A glutamine in a short loop between two helices marks this site on a helix-turn-helix transcriptional regulator from Eubacteriales. The binder is an antibody Fv, numbered sequentially along each chain. Its residues are labelled heavy or light, and all others belong to the target. Every structure and binding effect described here is computed rather than measured.

Target: MGLMQKEVADLIGISRGHYIDFEVGYVDYYPKEIVDKLPAVYKIPVDDLLDDYNRFLYKGQGKMIREYRESLGLQKKPFARLIGVDPNLLRAWEADQKRMNINSWEKYFKNLIKA

Starting design: VH: EVQLVESGGGLVQPGGSLRLSCAASGFILEDFYMNWVRQAPGKGLEWVGEIKHGVNSYTTHYAESVKGRFTISRDDSKNSLYLQMNSLKTEDTAVYYCARLPRMSIPFMEKIPNEQPWGQGTTVTVSS VL: DIVMTQTPLSLSVTPGQPASISCKSSQSLVNSFGISLLNWVLQKPGQSPQRLIYEVSNRDSGVPDRFSGSGSGTDFTLKISRVEAEDVGVYYCMQLYDGFTFGQGTKLEIK

Predicted starting complex, target first:
Amino acid sequence: MGLMQKEVADLIGISRGHYIDFEVGYVDYYPKEIVDKLPAVYKIPVDDLLDDYNRFLYKGQGKMIREYRESLGLQKKPFARLIGVDPNLLRAWEADQKRMNINSWEKYFKNLIKA
Amino acid sequence: EVQLVESGGGLVQPGGSLRLSCAASGFILEDFYMNWVRQAPGKGLEWVGEIKHGVNSYTTHYAESVKGRFTISRDDSKNSLYLQMNSLKTEDTAVYYCARLPRMSIPFMEKIPNEQPWGQGTTVTVSS
Amino acid sequence: DIVMTQTPLSLSVTPGQPASISCKSSQSLVNSFGISLLNWVLQKPGQSPQRLIYEVSNRDSGVPDRFSGSGSGTDFTLKISRVEAEDVGVYYCMQLYDGFTFGQGTKLEIK
């Protein structure tokens, strides 16, 4: 908060305009490369810098979904049926073959998984 | 109505073998991880093992006291769970329960996935 | 292995009086989702075990509100505000974090 926008952008290696898009919330997803550089800039742990959606993605989308499902003692297909998601989409999410967008995260996982 | 019914208990000599069965009704066994728990006479509960699905050794886990001697299997077409007990010891004498033991519950969801059903138990006595 | 230690192992309680059971784990039971994986299980005389409380403090369906669970980290407590005759049995705490381990059990009897 005490740094100029240009100074932060330079430290993490992106344009000032690109950094402003992150800061004002025009983007909902923060690439891991950018997120990894933020603790050195702000001098706080990465988990304290991220919103719930980006923390979920940063911790590993597939890993988080699989650990949650396995803690329930459920196979993939019955879990997909239970939460109302397409089984093929769930499989793709668990395998990290497709990034879950924020709308899907809000619909299916925001209230189930608190990363 | 969700039910689990164990059978196959009995008297067996040390070193012998016995196969327990658990018949599930009211839910599709294939959907769930399943567990065996035992209780020695006058003692507390002891977890025996878990099966996630029935294809390979990555899907079963056992308490150290039974590892290598007991094998959990399932026949999802018969909605049944099994416990094969080999090289039985007197300390294996117990009532054996099959159970569904979800680690967490899904808030605001259907009862069946969140339930923890137990069978009535079947008694195994290992004695010479 | 996670060791679960219950105290006391036996309780004799006058009807209408409170009861309290302590359970301590040898390590934290908090999983990746911030949930403490500790249940309370009751085995009434001649019956199979049944879950009473899940995830530290949530009462299972049909469990009276005189039962309450609390705790965090490694220290957990089950309280019965007013013991009734139907509450007799053996109470187990159970960790579900890594494998499954039960406490030794606490036998509750009526004076």

Each mutant is built from and compared with the reference, the best design so far.

## Mutant 1

Q: In CDR-H3, heavy Pro102 grazes Ser71 and Leu72, while heavy Ile106 rests against Leu72 and Leu82. What do heavy P102R and I106Q do?

A: They are predicted to impair binding, and no reliable pose emerges. Glutamine may suit the leucines poorly, or losing proline may loosen the loop; the pair cannot separate these effects.

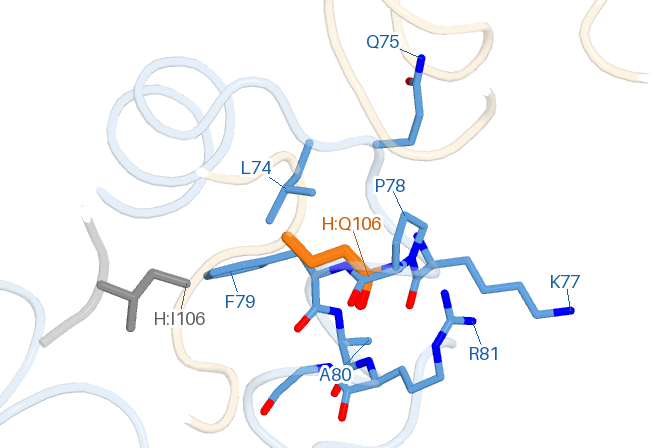
Heavy I106Q is overlaid on the reference pose near Leu74, Pro78 and Leu82, with the old side chain gray, the new one orange and target residues blue. Here and below, any dashes link polar atoms that lie close in one sampled model; the text goes by what most predictions agree on, which may be fewer bonds.

## Mutant 2

Q: Heavy Tyr33 in CDR-H1 lies against Glu70, Gly73 and Leu74, with a backbone-to-backbone hydrogen bond to Gly73. Heavy His53 in CDR-H2 contacts Gln75. How do heavy Y33I and H53S fare?

A: This pair is predicted to impair binding. Its placement is uncertain, but replacing both rings with smaller side chains plausibly leaves the target loop less well covered.

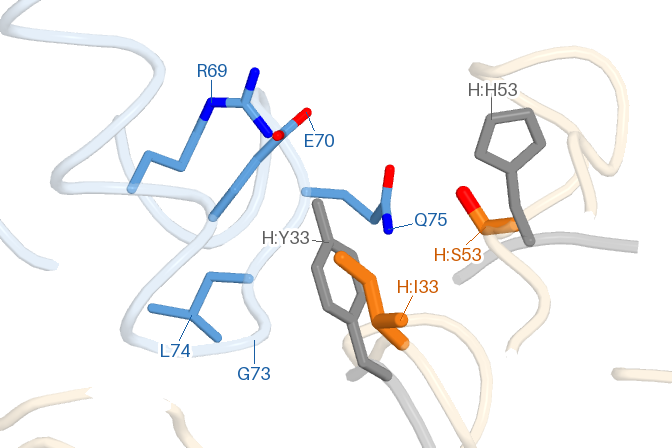
Heavy Y33I and H53S appear with Glu70, Gly73, Leu74 and Gln75.

## Mutant 3

Q: In CDR-H3, heavy Met104 contacts Tyr68 and Ser71 and pairs its backbone with Ser71's. Heavy Ser105 brushes Tyr68 and Leu72. What follows from heavy M104I and S105G?

A: Impaired binding is predicted, without a dependable pose. Branched isoleucine might disturb the backbone pairing, or glycine might make the loop too flexible.

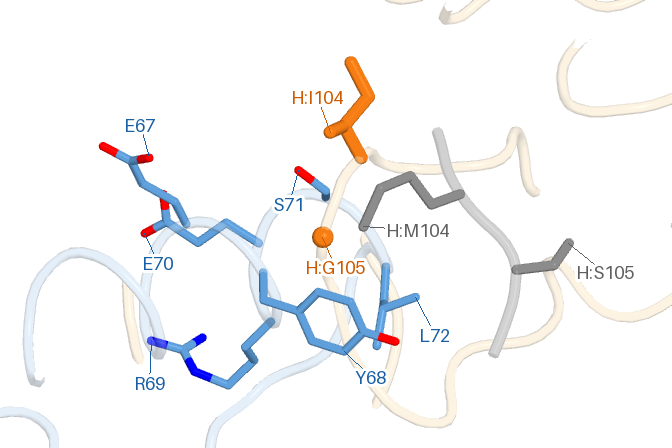
Heavy M104I and S105G are overlaid on the reference pose beside Tyr68, Ser71 and Leu72.

## Mutant 4

Q: Heavy Lys52 in CDR-H2 hydrogen-bonds through its backbone to Gln75. What happens with heavy K52R, which keeps the positive charge?

A: The substitution is predicted to impair binding, and the pose is unresolved. Arginine offers the same backbone, so the old contact does not explain this.

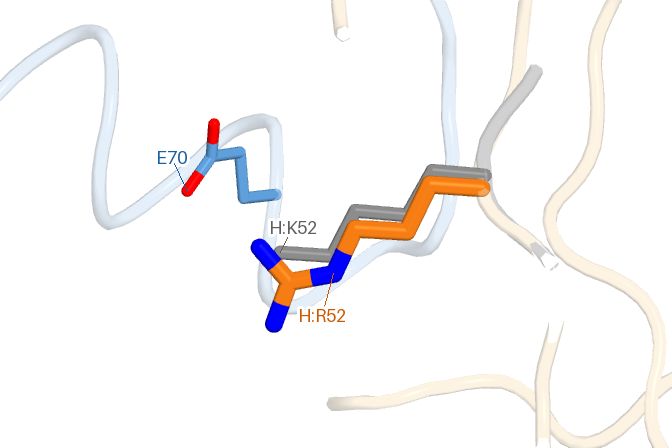
Heavy K52R is laid onto the reference pose near Glu70.

## Mutant 5

Q: Heavy Pro113 in CDR-H3 touches Leu82, and light Phe33 in CDR-L1 nestles among Met64, Glu67, Tyr68 and Ile113. What about heavy P113Y with light F33N?

A: Together they are predicted to impair binding, leaving no trustworthy pose. Asparagine probably covers the largely hydrophobic patch poorly, though tyrosine could also crowd Leu82.

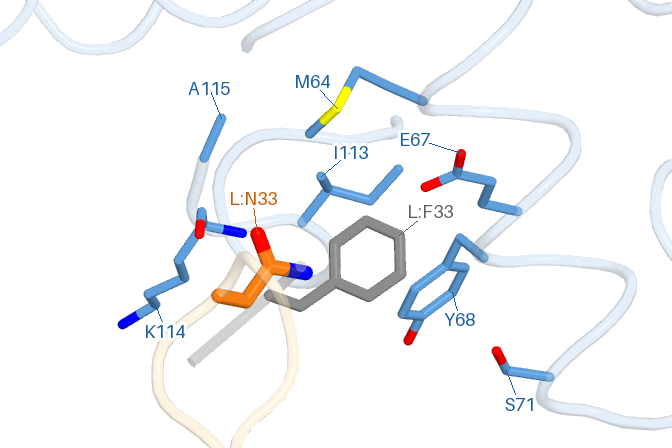
Light F33N is overlaid on the reference pose among Met64, Glu67, Tyr68 and Ile113.

## Mutant 6

Q: In CDR-H3, heavy Met109 leans on Ile83, while heavy Lys111 has no lasting target contact. How do heavy M109V and K111N compare?

A: They are predicted to improve binding, and this mutant becomes the reference. Heavy Val109 meets Leu82 instead of Ile83, and heavy Asn111 has no stable partner. The loop may settle more comfortably, but neither substitution can be credited alone.

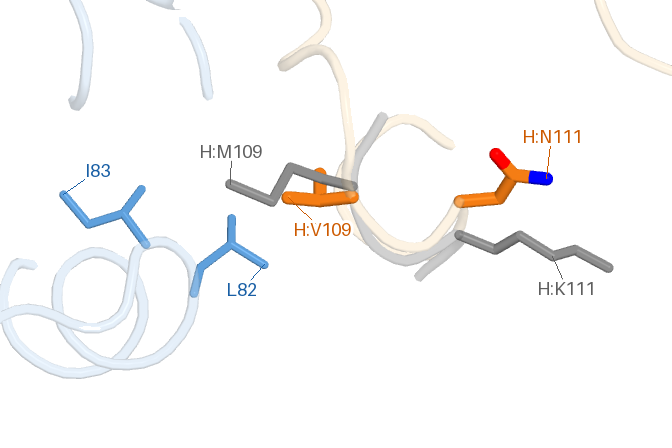
Heavy M109V and K111N are shown with Leu82 and Ile83.

## Mutant 7

Q: Heavy Tyr33 keeps its earlier contacts and now also touches Gln75 and hydrogen-bonds to Arg69. Heavy Ser105 still skims Tyr68 and Leu72. What do heavy Y33R and S105D bring?

A: They are predicted to impair binding greatly. With no reliable pose, the reasons are tentative: arginine may repel Arg69, and aspartate may be costly to bury beside hydrophobic residues.

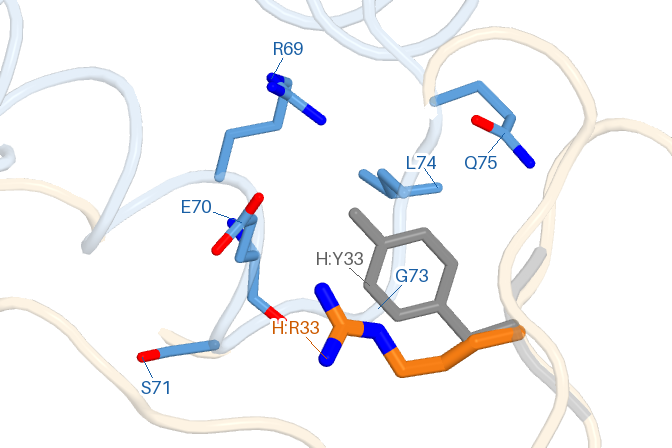
Heavy Y33R is laid onto the reference pose near Arg69, Glu70 and Gly73.

## Mutant 8

Q: Heavy Arg103 in CDR-H3 sits against Ser71, and their backbones share a hydrogen bond. What is the effect of heavy R103H?

A: Binding is predicted to be severely impaired, and the complex cannot be placed with confidence. Perhaps the shorter, rigid histidine side chain fits badly here and unsettles the backbone pairing.

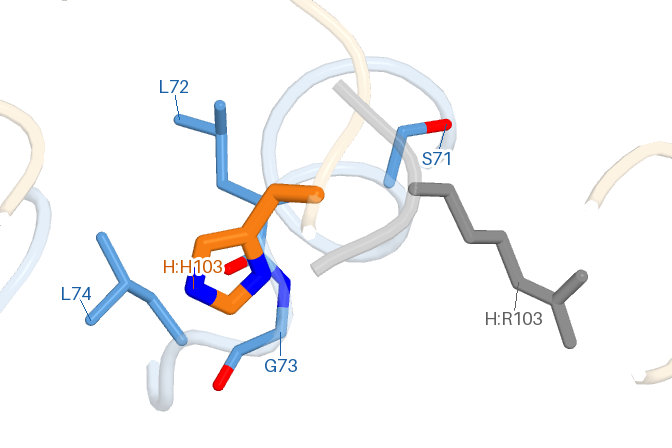
Heavy R103H is overlaid on the reference pose beside Ser71, Leu72 and Gly73.

## Mutant 9

Q: Heavy Val109 and heavy Pro113 both contact Leu82. What comes of heavy V109K and P113V?

A: The pair is predicted to improve binding and joins the reference. Heavy Lys109 makes no persistent contact, while heavy Val113 reaches Leu74 as well as Leu82. Broader hydrophobic packing is a likely reason, although the substitutions are not tested separately.

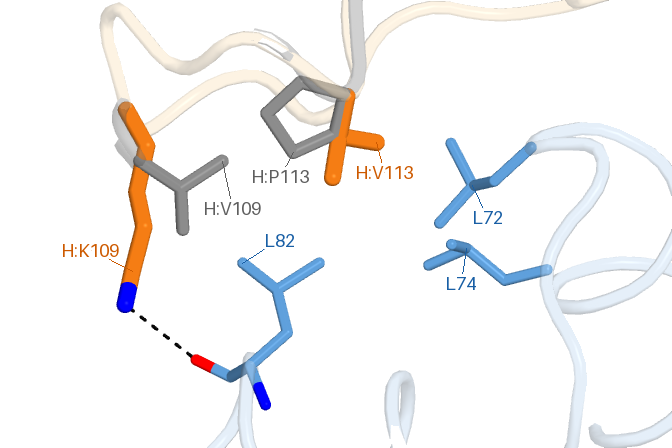
Heavy P113V and V109K appear with Leu72, Leu74 and Leu82.

## Mutant 10

Q: Heavy Tyr33 covers Glu70, Gly73 and Leu74 and hydrogen-bonds to Arg69 and the Gly73 backbone. Light Ser32 in CDR-L1 hydrogen-bonds to Glu67. How do heavy Y33N and light S32K fare?

A: They are predicted to impair binding sharply. Heavy Asn33 retains only the Gly73 contacts. Light Lys32 forms a salt bridge with Glu67 but approaches the like-charged Lys63. Elsewhere, heavy Glu30 and heavy His53 gain bonds to the target loop, while heavy Asp31 loses its Arg81 salt bridge and heavy Lys52 its Gln75 bond. Lost packing and charge repulsion may both contribute.

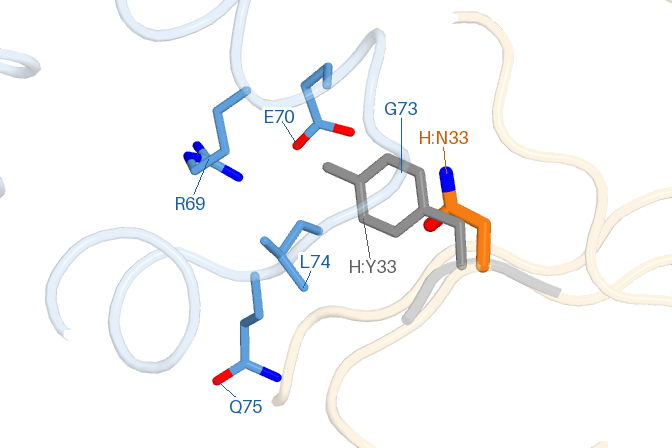
Heavy Y33N is shown with Arg69, Glu70, Gly73 and Leu74.

## Mutant 11

Q: Heavy His53 only grazes Gln75 in the reference, and light Ser32 bonds to Glu67. What happens with heavy H53Y and light S32F?

A: This mutant is predicted to impair binding. Heavy Tyr53 contacts Gln75 and bonds to it through its own backbone, and heavy Tyr33 also reaches Gln75. Light Phe32 spreads over Lys59, Lys63, Met64 and Glu67. The added contact may not repay replacing a hydrogen bond with a nonpolar ring among charges.

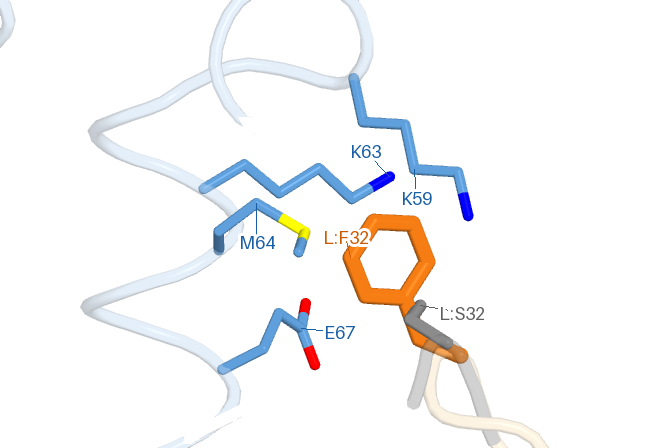
Light S32F appears with Lys59, Lys63, Met64 and Glu67.

## Mutant 12

Q: Heavy Val55 in CDR-H2 has no consistent target contact. What does heavy V55D do?

A: It is predicted to improve binding and is carried forward. Heavy Asp55 lies against Gln75, bonds to it through its own backbone, and hydrogen-bonds to the Lys76 backbone. Heavy Glu30 gains a bond to Gln75 and heavy His53 engages Leu74, while heavy Tyr33 releases Arg69 and Leu74 and heavy Lys52 loses its Gln75 bond. Aspartate likely helps because its side chain, unlike valine's, can accept hydrogen bonds.

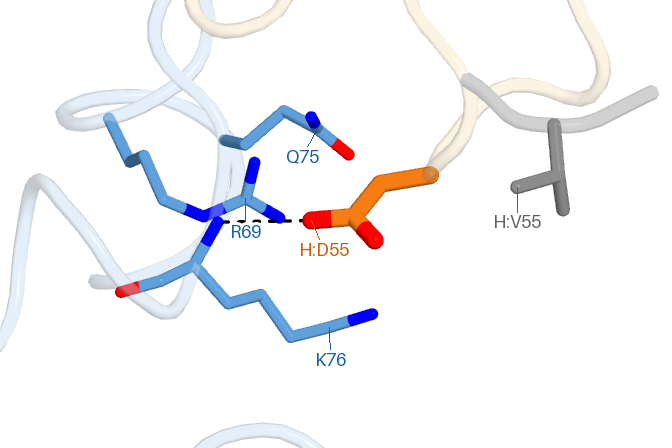
Heavy V55D is shown near Arg69, Gln75 and Lys76, with the old binder laid onto the new pose.

## Mutant 13

Q: Heavy Phe108 in CDR-H3 presses against Leu82, Ile83 and Leu112. How does heavy F108M compare?

A: Predicted binding is essentially unchanged, so the reference keeps phenylalanine. Heavy Met108 holds Leu82 and Ile83 but loses Leu112, suggesting that another large hydrophobic side chain can serve.

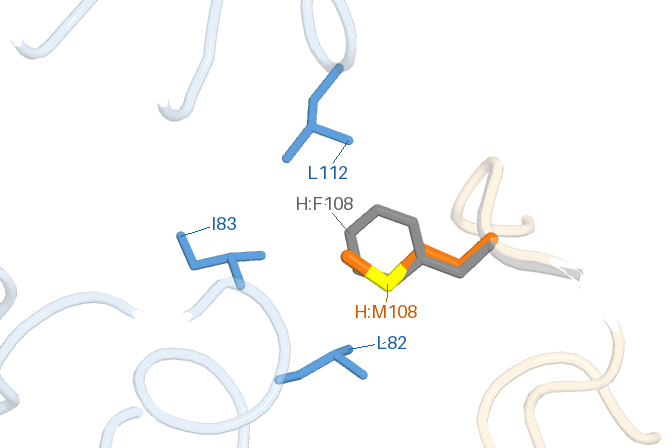
Heavy F108M appears with Leu82, Ile83 and Leu112.

## Mutant 14

Q: Light Phe33 still contacts Met64, Glu67, Tyr68 and Ile113. What follows from light F33R?

A: It is predicted to impair binding greatly. Light Arg33 touches Met64 and forms a salt bridge with Glu67 but abandons Tyr68 and Ile113. Hydrogen bonds from light Ser32 to Glu67 and heavy Met104 to Ser71 also disappear. The charge pair apparently cannot replace the ring's packing.

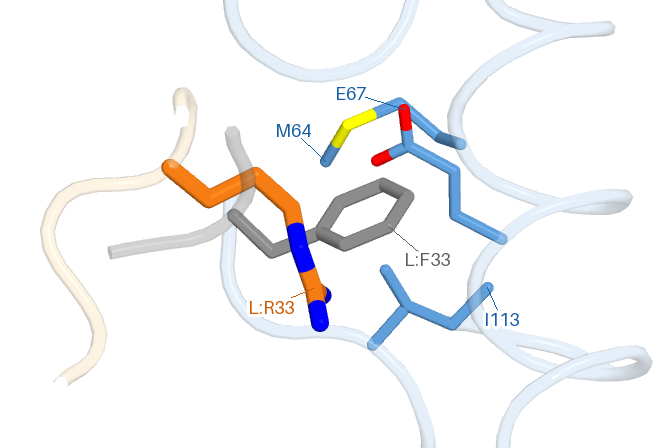
Light F33R is shown near Met64, Glu67 and Ile113, with the old binder laid onto the new pose.

## What this target wants

The best design is mutant 12, predicted to improve binding greatly over the start. Its net substitutions are heavy V55D, M109K, K111N and P113V.

Final design: VH: EVQLVESGGGLVQPGGSLRLSCAASGFILEDFYMNWVRQAPGKGLEWVGEIKHGDNSYTTHYAESVKGRFTISRDDSKNSLYLQMNSLKTEDTAVYYCARLPRMSIPFKENIVNEQPWGQGTTVTVSS VL: DIVMTQTPLSLSVTPGQPASISCKSSQSLVNSFGISLLNWVLQKPGQSPQRLIYEVSNRDSGVPDRFSGSGSGTDFTLKISRVEAEDVGVYYCMQLYDGFTFGQGTKLEIK

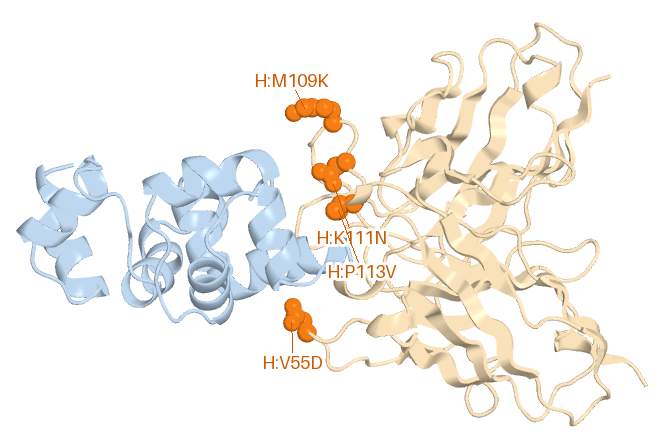
The final complex shows the target in pale blue and the binder in pale orange, with side chains that differ from the start as orange spheres.

The predictions favor polar partners around Gln75 and Lys76, especially heavy Asp55, with heavy Tyr33 and heavy His53 lying along the target loop. Heavy Arg103 and heavy Met104 pair with the Ser71 backbone. The surface around Leu72 and Leu82 appears to prefer hydrophobic side chains: heavy Ile106, heavy Val113, and phenylalanine or methionine at heavy position 108. Near Glu67, the favored combination is small, polar light Ser32 beside aromatic light Phe33.

The predictions argue against heavy K52R, heavy R103H and light F33R individually. Replacing heavy Tyr33 or enlarging light Ser32 also looks unfavorable, although that evidence comes only from paired substitutions. They do not favor gaining a salt bridge at the expense of aromatic packing.